# Substitutions in a minibinder against a bacterial hydrogenase maturation protease

Target protease: MKNENRSTPLEPRILIAGLGNLLLMDDGVGVHAVLELQKDPPEGAMVAEVGTAVLNALDLLEWADKVLAIDAMQAGGEPGTVYAFCTEDVDQGGIKASLHELNLISALNFLKHKARPEIVIFGVEPTRIDYGLELTPAVAAALPELTAAARKQVRRWREK

Starting binder: GKEEIVKIYKEQIVLKLKMAGFKVTEEIKNEIEEYLKENIDKEVIPLRIEDPETGRKYGFIISKEGVIMISGMDEETYKRLVERVKNR

Structure prediction before any mutation:
Amino acid sequence: MKNENRSTPLEPRILIAGLGNLLLMDDGVGVHAVLELQKDPPEGAMVAEVGTAVLNALDLLEWADKVLAIDAMQAGGEPGTVYAFCTEDVDQGGIKASLHELNLISALNFLKHKARPEIVIFGVEPTRIDYGLELTPAVAAALPELTAAARKQVRRWREK
Amino acid sequence: GKEEIVKIYKEQIVLKLKMAGFKVTEEIKNEIEEYLKENIDKEVIPLRIEDPETGRKYGFIISKEGVIMISGMDEETYKRLVERVKNR
């Protein structure tokens, strides 16, 4: 039987995970977003630059009650468009998840004893995926909105 | 060899710290390198670094699968992560 402290309400365990390949320009937008967040981390959230190392993140996924994943997403919008959805939206079909997001969802099958965390995904439409550390101008311009939205999501989860 | 792997991990760690705004001194680079050399035979290497200017703490999970950098990690979570690494 797990020992639980019931003297105060439990705060949710919140993980922000940046996905994608930092070395492939706009594919790394999720990584860039969490690197910005790590300069001034939101209170009450663990911020992880996961990149492509999803299997290394299993312990973090098992720890978390709430996960915000940030990644590039080709969904037919204009470059720099920010999308928000939950994993149930992906399960209904029609949404073309990236390989990184599919790996994340698949990793949930390895969780031992815990109900799956709530997962919200922020996607950013890329301009270009090619060798390079730099984001294209349209995607780079989305970073302030993206990081502000991430902070707002953390506040929403912490407030109820 | 092992020396090349240590150098690769060190370069990834240093890059991630710099991109997060951490000023990585030569002393910190040498400490990272020494720690990696001492732990390179482990399947998963945990590393924790504190930024002396801000007091912010960064955790790393390092293996052949990649390097994850984490911030906002409380002490209890870090201890559990280290224990899981030891049990691999």

The binder's third strand pairs with a target strand at Val47 and Glu49. Nearby on the target lie hydrophobic Met46, Leu60 and Trp63, polar Gln38 and Asn56, and acidic Asp40, Asp59 and Glu62.

All structures and binding changes here come from computation, not from the lab. Each design modifies the parent sequence, the best so far, and is compared with it.

## Ala20→Ser and Leu81→Ile

Ala20, in the binder's first helix, grazes target Leu35, Gln38 and Lys39; Leu81, in its third helix, rests on target Asp59. The predicted hold on the target becomes much tighter, and both substitutions carry forward.

Ser20 hydrogen-bonds to target Gln38, while Ile81 meets target Met46 and Leu60, more natural partners for a hydrocarbon side chain. Either could explain the gain.

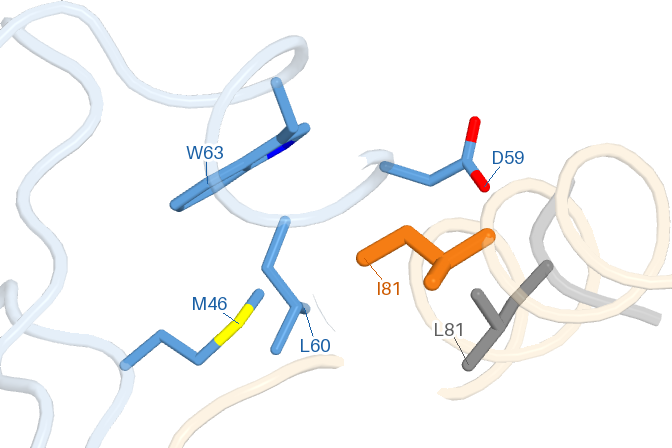
Leu81→Ile near target Met46, Asp59, Leu60 and Trp63, with the old side chain gray, the new one orange and target residues blue. In every panel, a dashed line is a polar contact in that particular model; the text follows the consensus of the predictions, so the two can differ.

## Ser63→Glu, Met69→Val and Arg84→Met

Ser63 hydrogen-bonds to target Asn56, Met69 pairs with target Glu49 and touches Gln38, and Arg84 lies against target Asp59. This design is expected to fall far short of the parent in binding. No reliable pose emerges, so the cause is unclear.

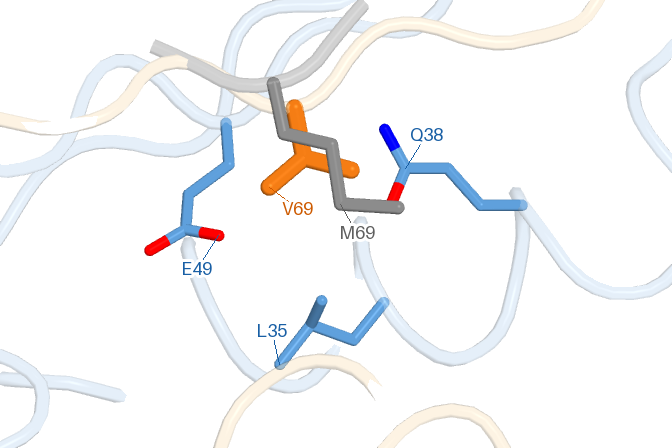
Met69→Val near target Leu35, Gln38 and Glu49.

## Lys16→Arg, Arg56→Trp and Ile70→Val

Lys16 and Arg56 form salt bridges with target Glu49 and Asp40, respectively; Ile70 sits against target Met46 and Leu60. Predicted affinity drops sharply. The complex cannot be modelled dependably, though tryptophan would necessarily forfeit a salt bridge.

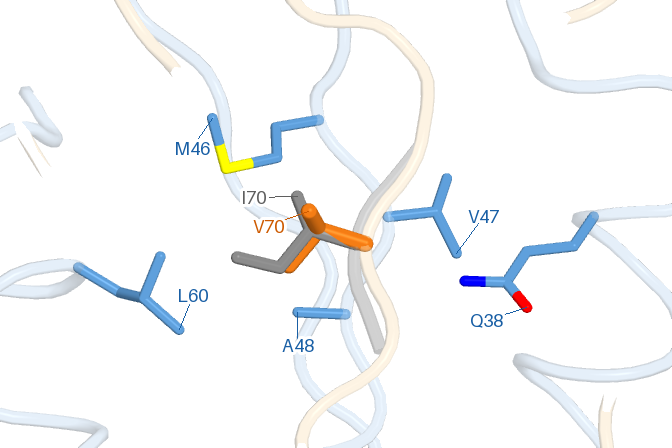
Ile70→Val near target Met46, Val47 and Leu60.

## Gly21→Gln and Ser71→Met

Gly21, in a loop, brushes target Lys39, and Ser71 pairs backbones with target Val47. The modelled hold is much looser, with no convincing placement. Either larger side chain may crowd the interface.

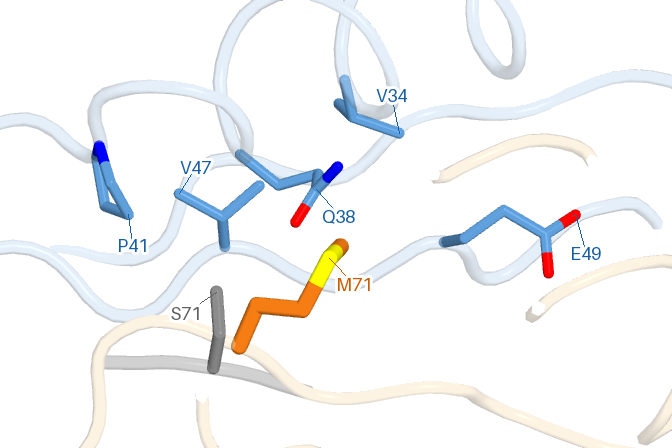
Ser71→Met near target Gln38, Pro41 and Val47.

## Gly72→Tyr, Arg80→Glu and Arg88→Asn

Gly72 skims target Ala45 and Met46, Arg80 has no steady partner, and terminal Arg88 forms salt bridges with target Asp59 and Glu62. Binding is expected to trail the parent's by far.

Tyr72 finds no lasting contact. Glu80 gains a salt bridge with target Arg13, but Asn88 offers only hydrogen bonds to target Asp59 and Lys112, perhaps a poor exchange for charge pairing.

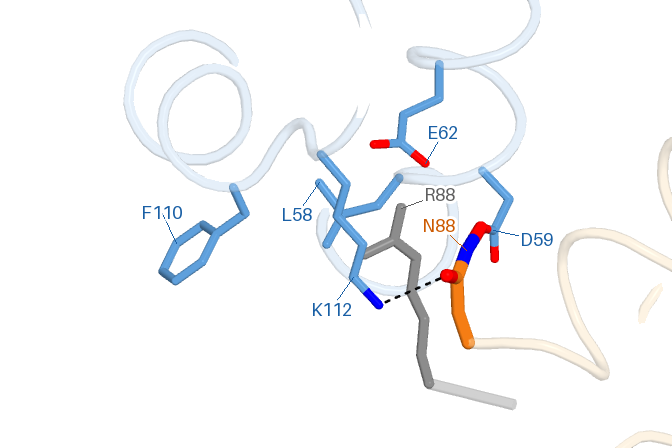
Arg88→Asn near target Asp59, Glu62 and Lys112.

## Lys16→Arg, Ser63→Glu and Met69→Arg

Lys16 and Met69 both engage target Glu49, while Ser63 bonds to target Asn56. Computed affinity is greatly reduced, and the pose is uncertain. Arg16 and Glu63 each recur from an earlier setback, but neither is tested alone.

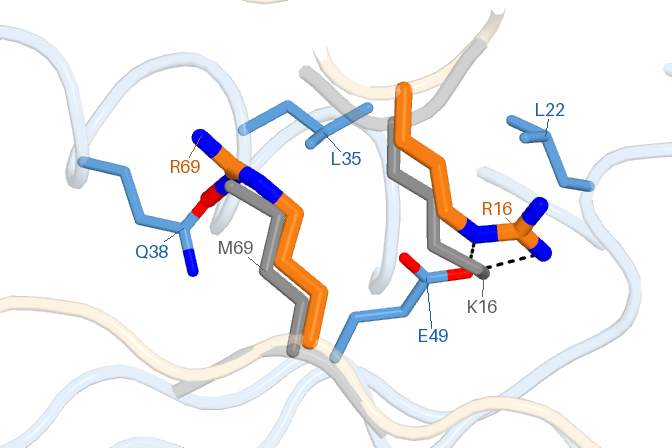
Met69→Arg and Lys16→Arg near target Leu35, Gln38 and Glu49.

## Arg48→Leu, Val67→Ile and Ile68→Val

Arg48 has no steady target contact. In the pairing strand, Val67 grazes the target, and Ile68 covers target Val50, Ala53, Asn56 and Ala57. The predicted hold tightens, making this the new parent.

Leu48 and Ile67 add no firm contacts, and Val68 keeps only target Val50 and Asn56. Arg88 gains a hydrogen bond to target Leu55's backbone, but the contacts do not clearly explain the improvement.

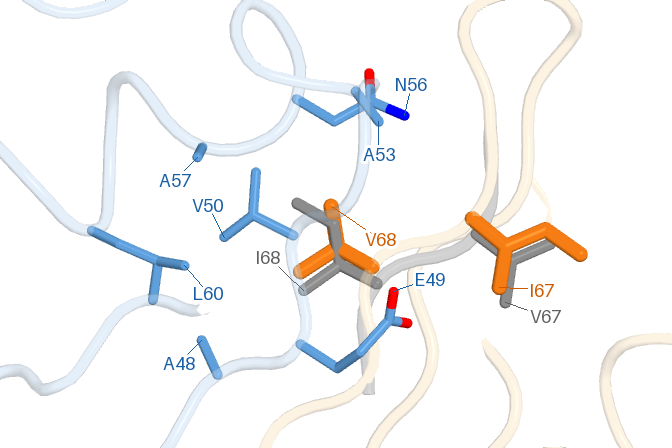
Ile68→Val and Val67→Ile near target Val50, Ala53 and Asn56.

## Gly66→Tyr, Gly72→Ser and Ile81→Phe

Gly66's backbone bonds to target Asn56, Gly72 skims target Ala45 and Met46, and Ile81 contacts target Met46 and Leu60. The design is expected to bind far less well than the parent. No trustworthy pose results; added bulk or lost glycine flexibility could be responsible.

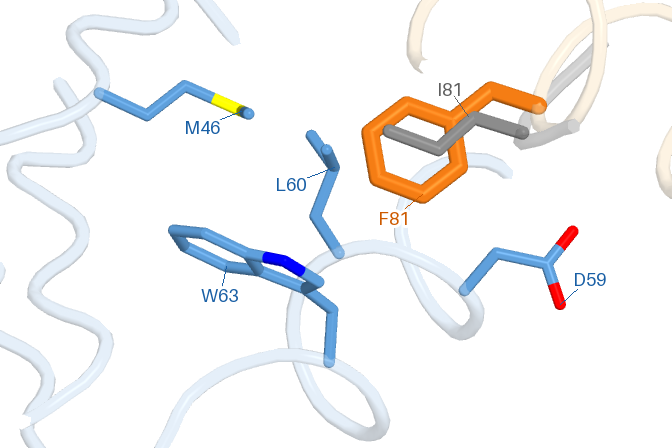
Ile81→Phe near target Met46, Leu60 and Trp63.

## Arg56→Thr, Thr77→Ile and Arg84→Lys

Arg56 engages target Lys39, Asp40 and Pro41. Thr77 touches target Trp63, and Arg84 rests on target Asp59 while forming a salt bridge with Glu62. Predicted affinity is reduced.

Ile77 and Lys84 preserve the packing, but Thr56 loses contact and both salt bridges disappear, suggesting that arginine's reach and charge matter.

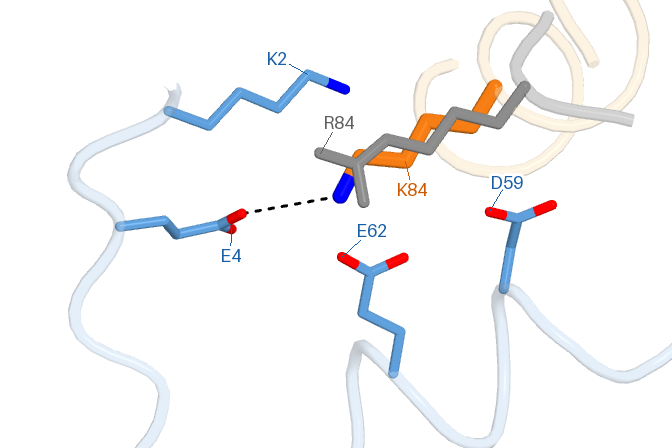
Arg84→Lys near target Asp59 and Glu62.

## Phe60→His, Met69→Gln and Arg80→Glu

Phe60 and Arg80 lack steady target partners, and Met69 pairs backbones with target Glu49. The modelled hold is much tighter, and all three substitutions join the parent sequence.

Gln69 keeps the pairing and adds hydrogen bonds to target Gln38, using an amide that methionine lacks. Glu80 forms a salt bridge with target Arg13, while His60 makes no steady contact. The gain may be shared.

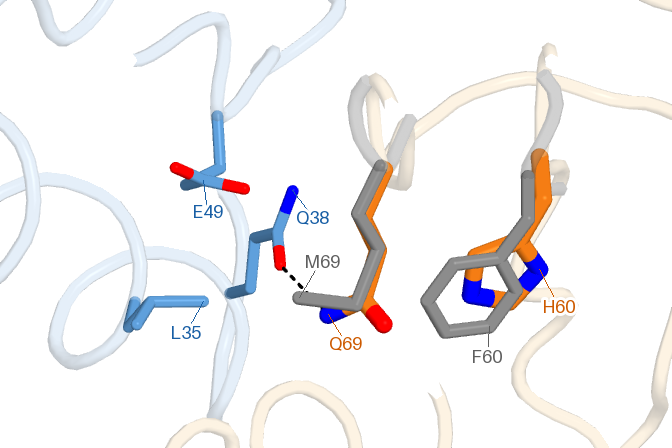
Met69→Gln and Phe60→His, shown with target Leu35, Gln38 and Glu49.

## Gly72→Leu, Glu76→Asp and Arg88→Asn

Gly72 lightly touches the target around Met46, Glu76 has no steady partner, and Arg88 contacts target Leu58, Asp59 and Glu62. Binding is expected to fall short of the parent's.

Leu72 and Asp76 make no stable contacts. Asn88 manages just a hydrogen bond to target Asp59, again suggesting that this acidic patch prefers a positive charge.

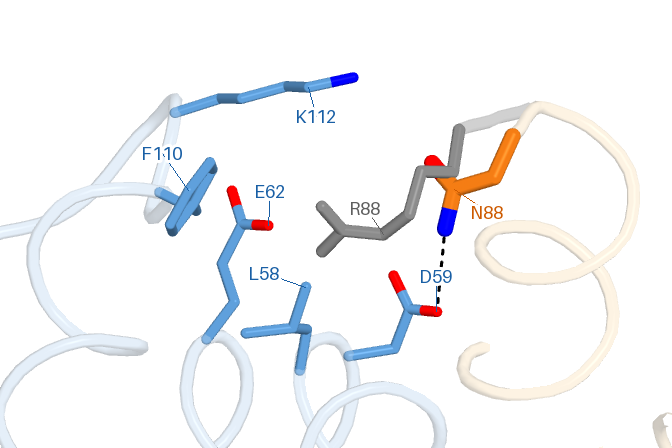
Arg88→Asn near target Leu58, Asp59 and Glu62.

## Gly66→Pro, Ile70→Leu and Glu76→Arg

Gly66 bonds to target Asn56, Ile70 nestles against target Met46 and Leu60, and Glu76 lacks a partner. Computed affinity falls steeply, leaving no credible pose. Proline has no backbone NH and restricts the chain, so it may disturb the strand.

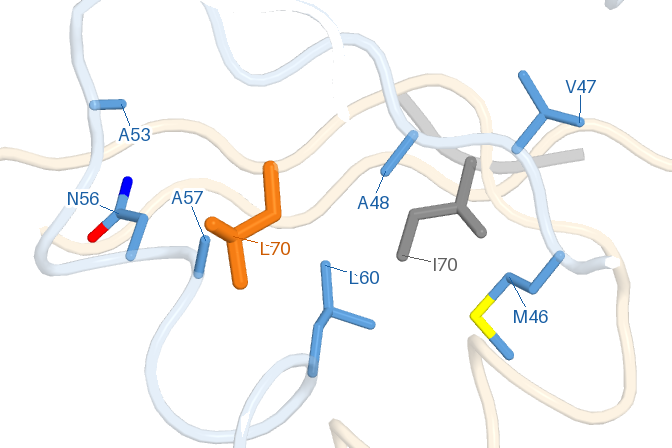
Ile70→Leu, laid onto the parent's pose, near target Met46, Ala48 and Leu60.

## Gln69→Thr, Gly72→Val and Arg84→Val

Gln69 bonds to target Gln38 and Glu49, Gly72 borders target Met46, and Arg84 lies on target Asp59 and Trp63, near like-charged Arg13. The predicted hold is far looser.

Thr69 retains only the backbone bonds, Val72 has no steady contact, and Val84 keeps only target Asp59. Shorter side chains at 69 and 84 may simply reach too little.

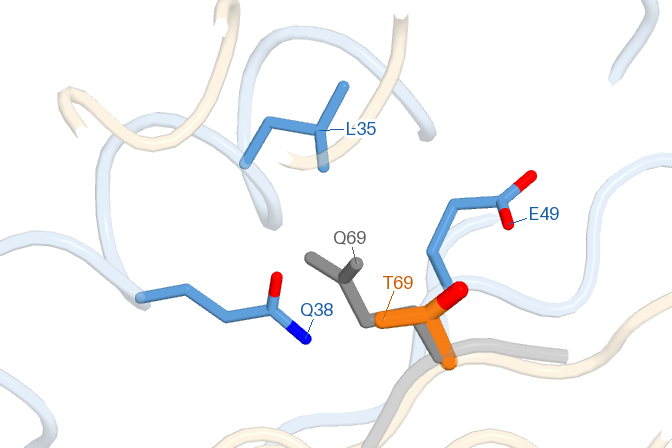
Gln69→Thr near target Leu35, Gln38 and Glu49.

## Gln69→Asn, Ile81→Arg and Arg88→Tyr

Gln69 bonds to target Gln38, Ile81 contacts target Leu60 and Trp63, and Arg88 pairs with target Asp59 and Glu62. The parent is expected to bind much better than this design.

Asn69 still bonds to target Gln38, though no longer through its backbone. Tyr88 hydrogen-bonds to target Glu62 but loses both salt bridges. Arg81 gains one with target Asp59 yet leaves Trp63, and its charge may be unwelcome beside Leu60.

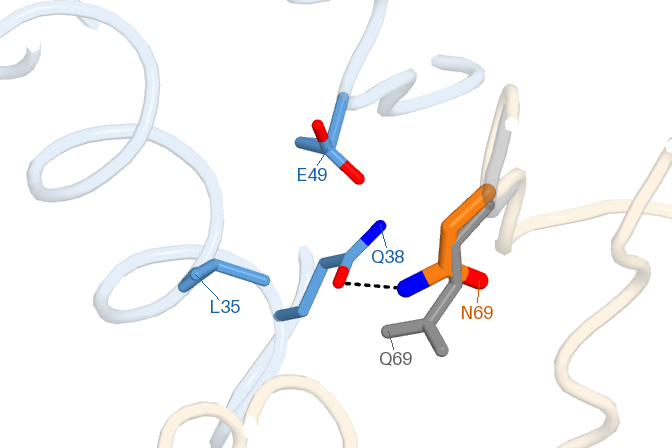
Gln69→Asn near target Leu35, Gln38 and Glu49.

## Glu76→Gln and Glu80→Gln

Glu76 has no steady partner, while Glu80 forms a salt bridge with target Arg13. Predicted affinity is essentially unchanged, and the parent stays.

Gln76 remains unengaged and Gln80 only grazes target Arg13, so that salt bridge probably contributes little.

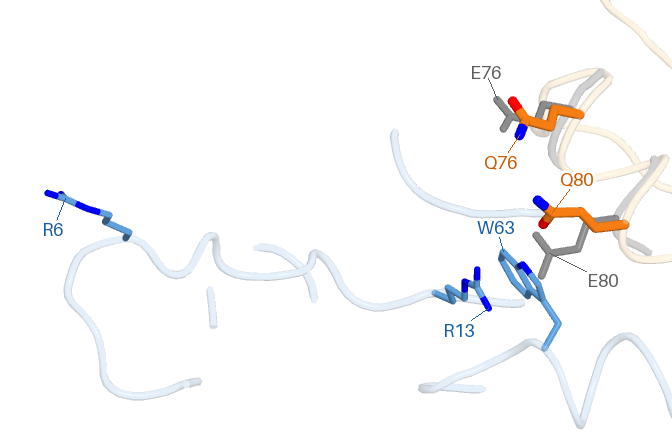
Glu80→Gln and Glu76→Gln, shown with target Arg6, Arg13 and Trp63.

## Leu15→Phe, Glu65→Gln and Ser71→Asp

Leu15 brushes target Leu22, Glu65 rests on target Leu55, and Ser71 contacts target Gln38 and Val47. The modelled hold loosens greatly.

Gln65 and Asp71 keep those contacts, and Phe15 presses on target Leu22. However, Lys16, Met19 and Ser20 each lose a packing contact. The ring may displace the binder's first helix, or Asp71's charge may fit poorly at the strand pairing.

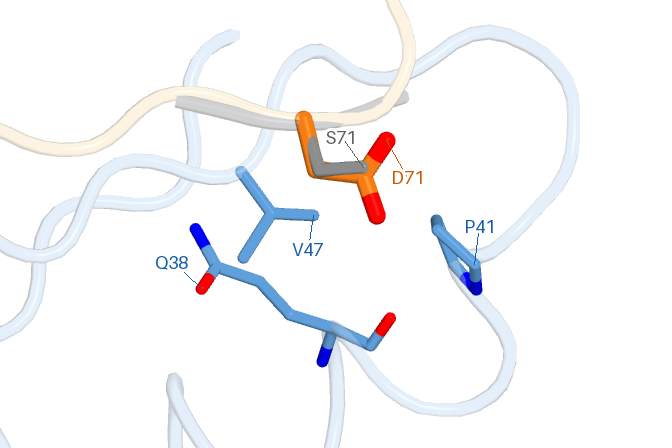
Ser71→Asp near target Gln38, Pro41 and Val47.

## Met19→Gln, Ile81→Leu and Asn87→Ala

Met19 spans target Leu22 and Leu35, Ile81 meets target Leu60 and Trp63, and Asn87 has no steady partner. The design is expected to bind less well than the parent.

Leu81 keeps its neighbours and adds target Met46, while Ala87 stays unengaged. Polar Gln19 loses target Leu22, making it the likelier cause.

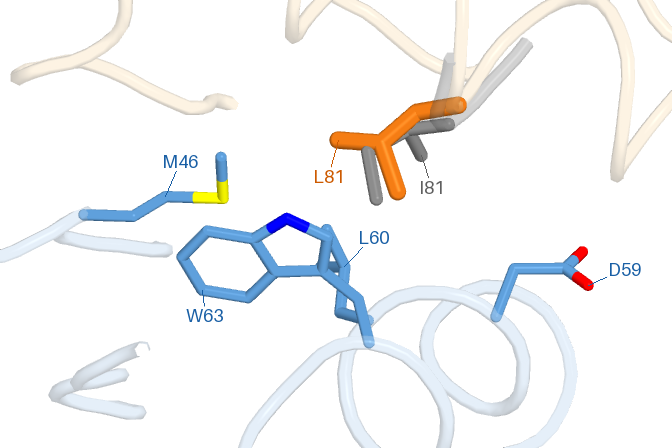
Ile81→Leu near target Met46, Leu60 and Trp63.

## What this target wants from a binder

The best design carries Ala20→Ser, Arg48→Leu, Phe60→His, Val67→Ile, Ile68→Val, Met69→Gln, Arg80→Glu and Leu81→Ile. It is predicted, with a confidently modelled interface, to bind far better than the start.

Its sequence: GKEEIVKIYKEQIVLKLKMSGFKVTEEIKNEIEEYLKENIDKEVIPLLIEDPETGRKYGHIISKEGIVQISGMDEETYKEIVERVKNR

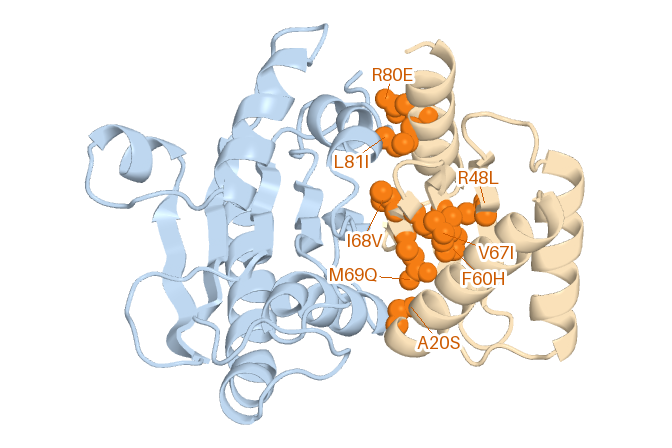
The final complex, with the target pale blue, the binder pale orange and side chains that differ from the start as orange spheres.

The predictions favor a binder strand that pairs through positions 69 and 71 with target Glu49 and Val47, with glutamine at 69 reaching target Gln38 and serine at 71. They favor aliphatic side chains on the hydrophobic patches: Ile70 and Ile81 around target Met46, Leu60 and Trp63, Val68 on target Val50, and Met19 on target Leu22 and Leu35.

Around that core, they favor long, positive side chains facing acids: Lys16 at target Glu49, Arg56 at target Asp40, and Arg84 and Arg88 around target Asp59 and Glu62. Small Ser63 and Gly66 supply hydrogen bonds to target Asn56. Negative charge at 76 and 80 appears dispensable.

The predictions argue against replacing Gly66 or Gly72, enlarging Ser71, putting an aromatic or charged residue at 81, or removing the interface's positive charges. Because substitutions were always tested in groups, these preferences remain inferences.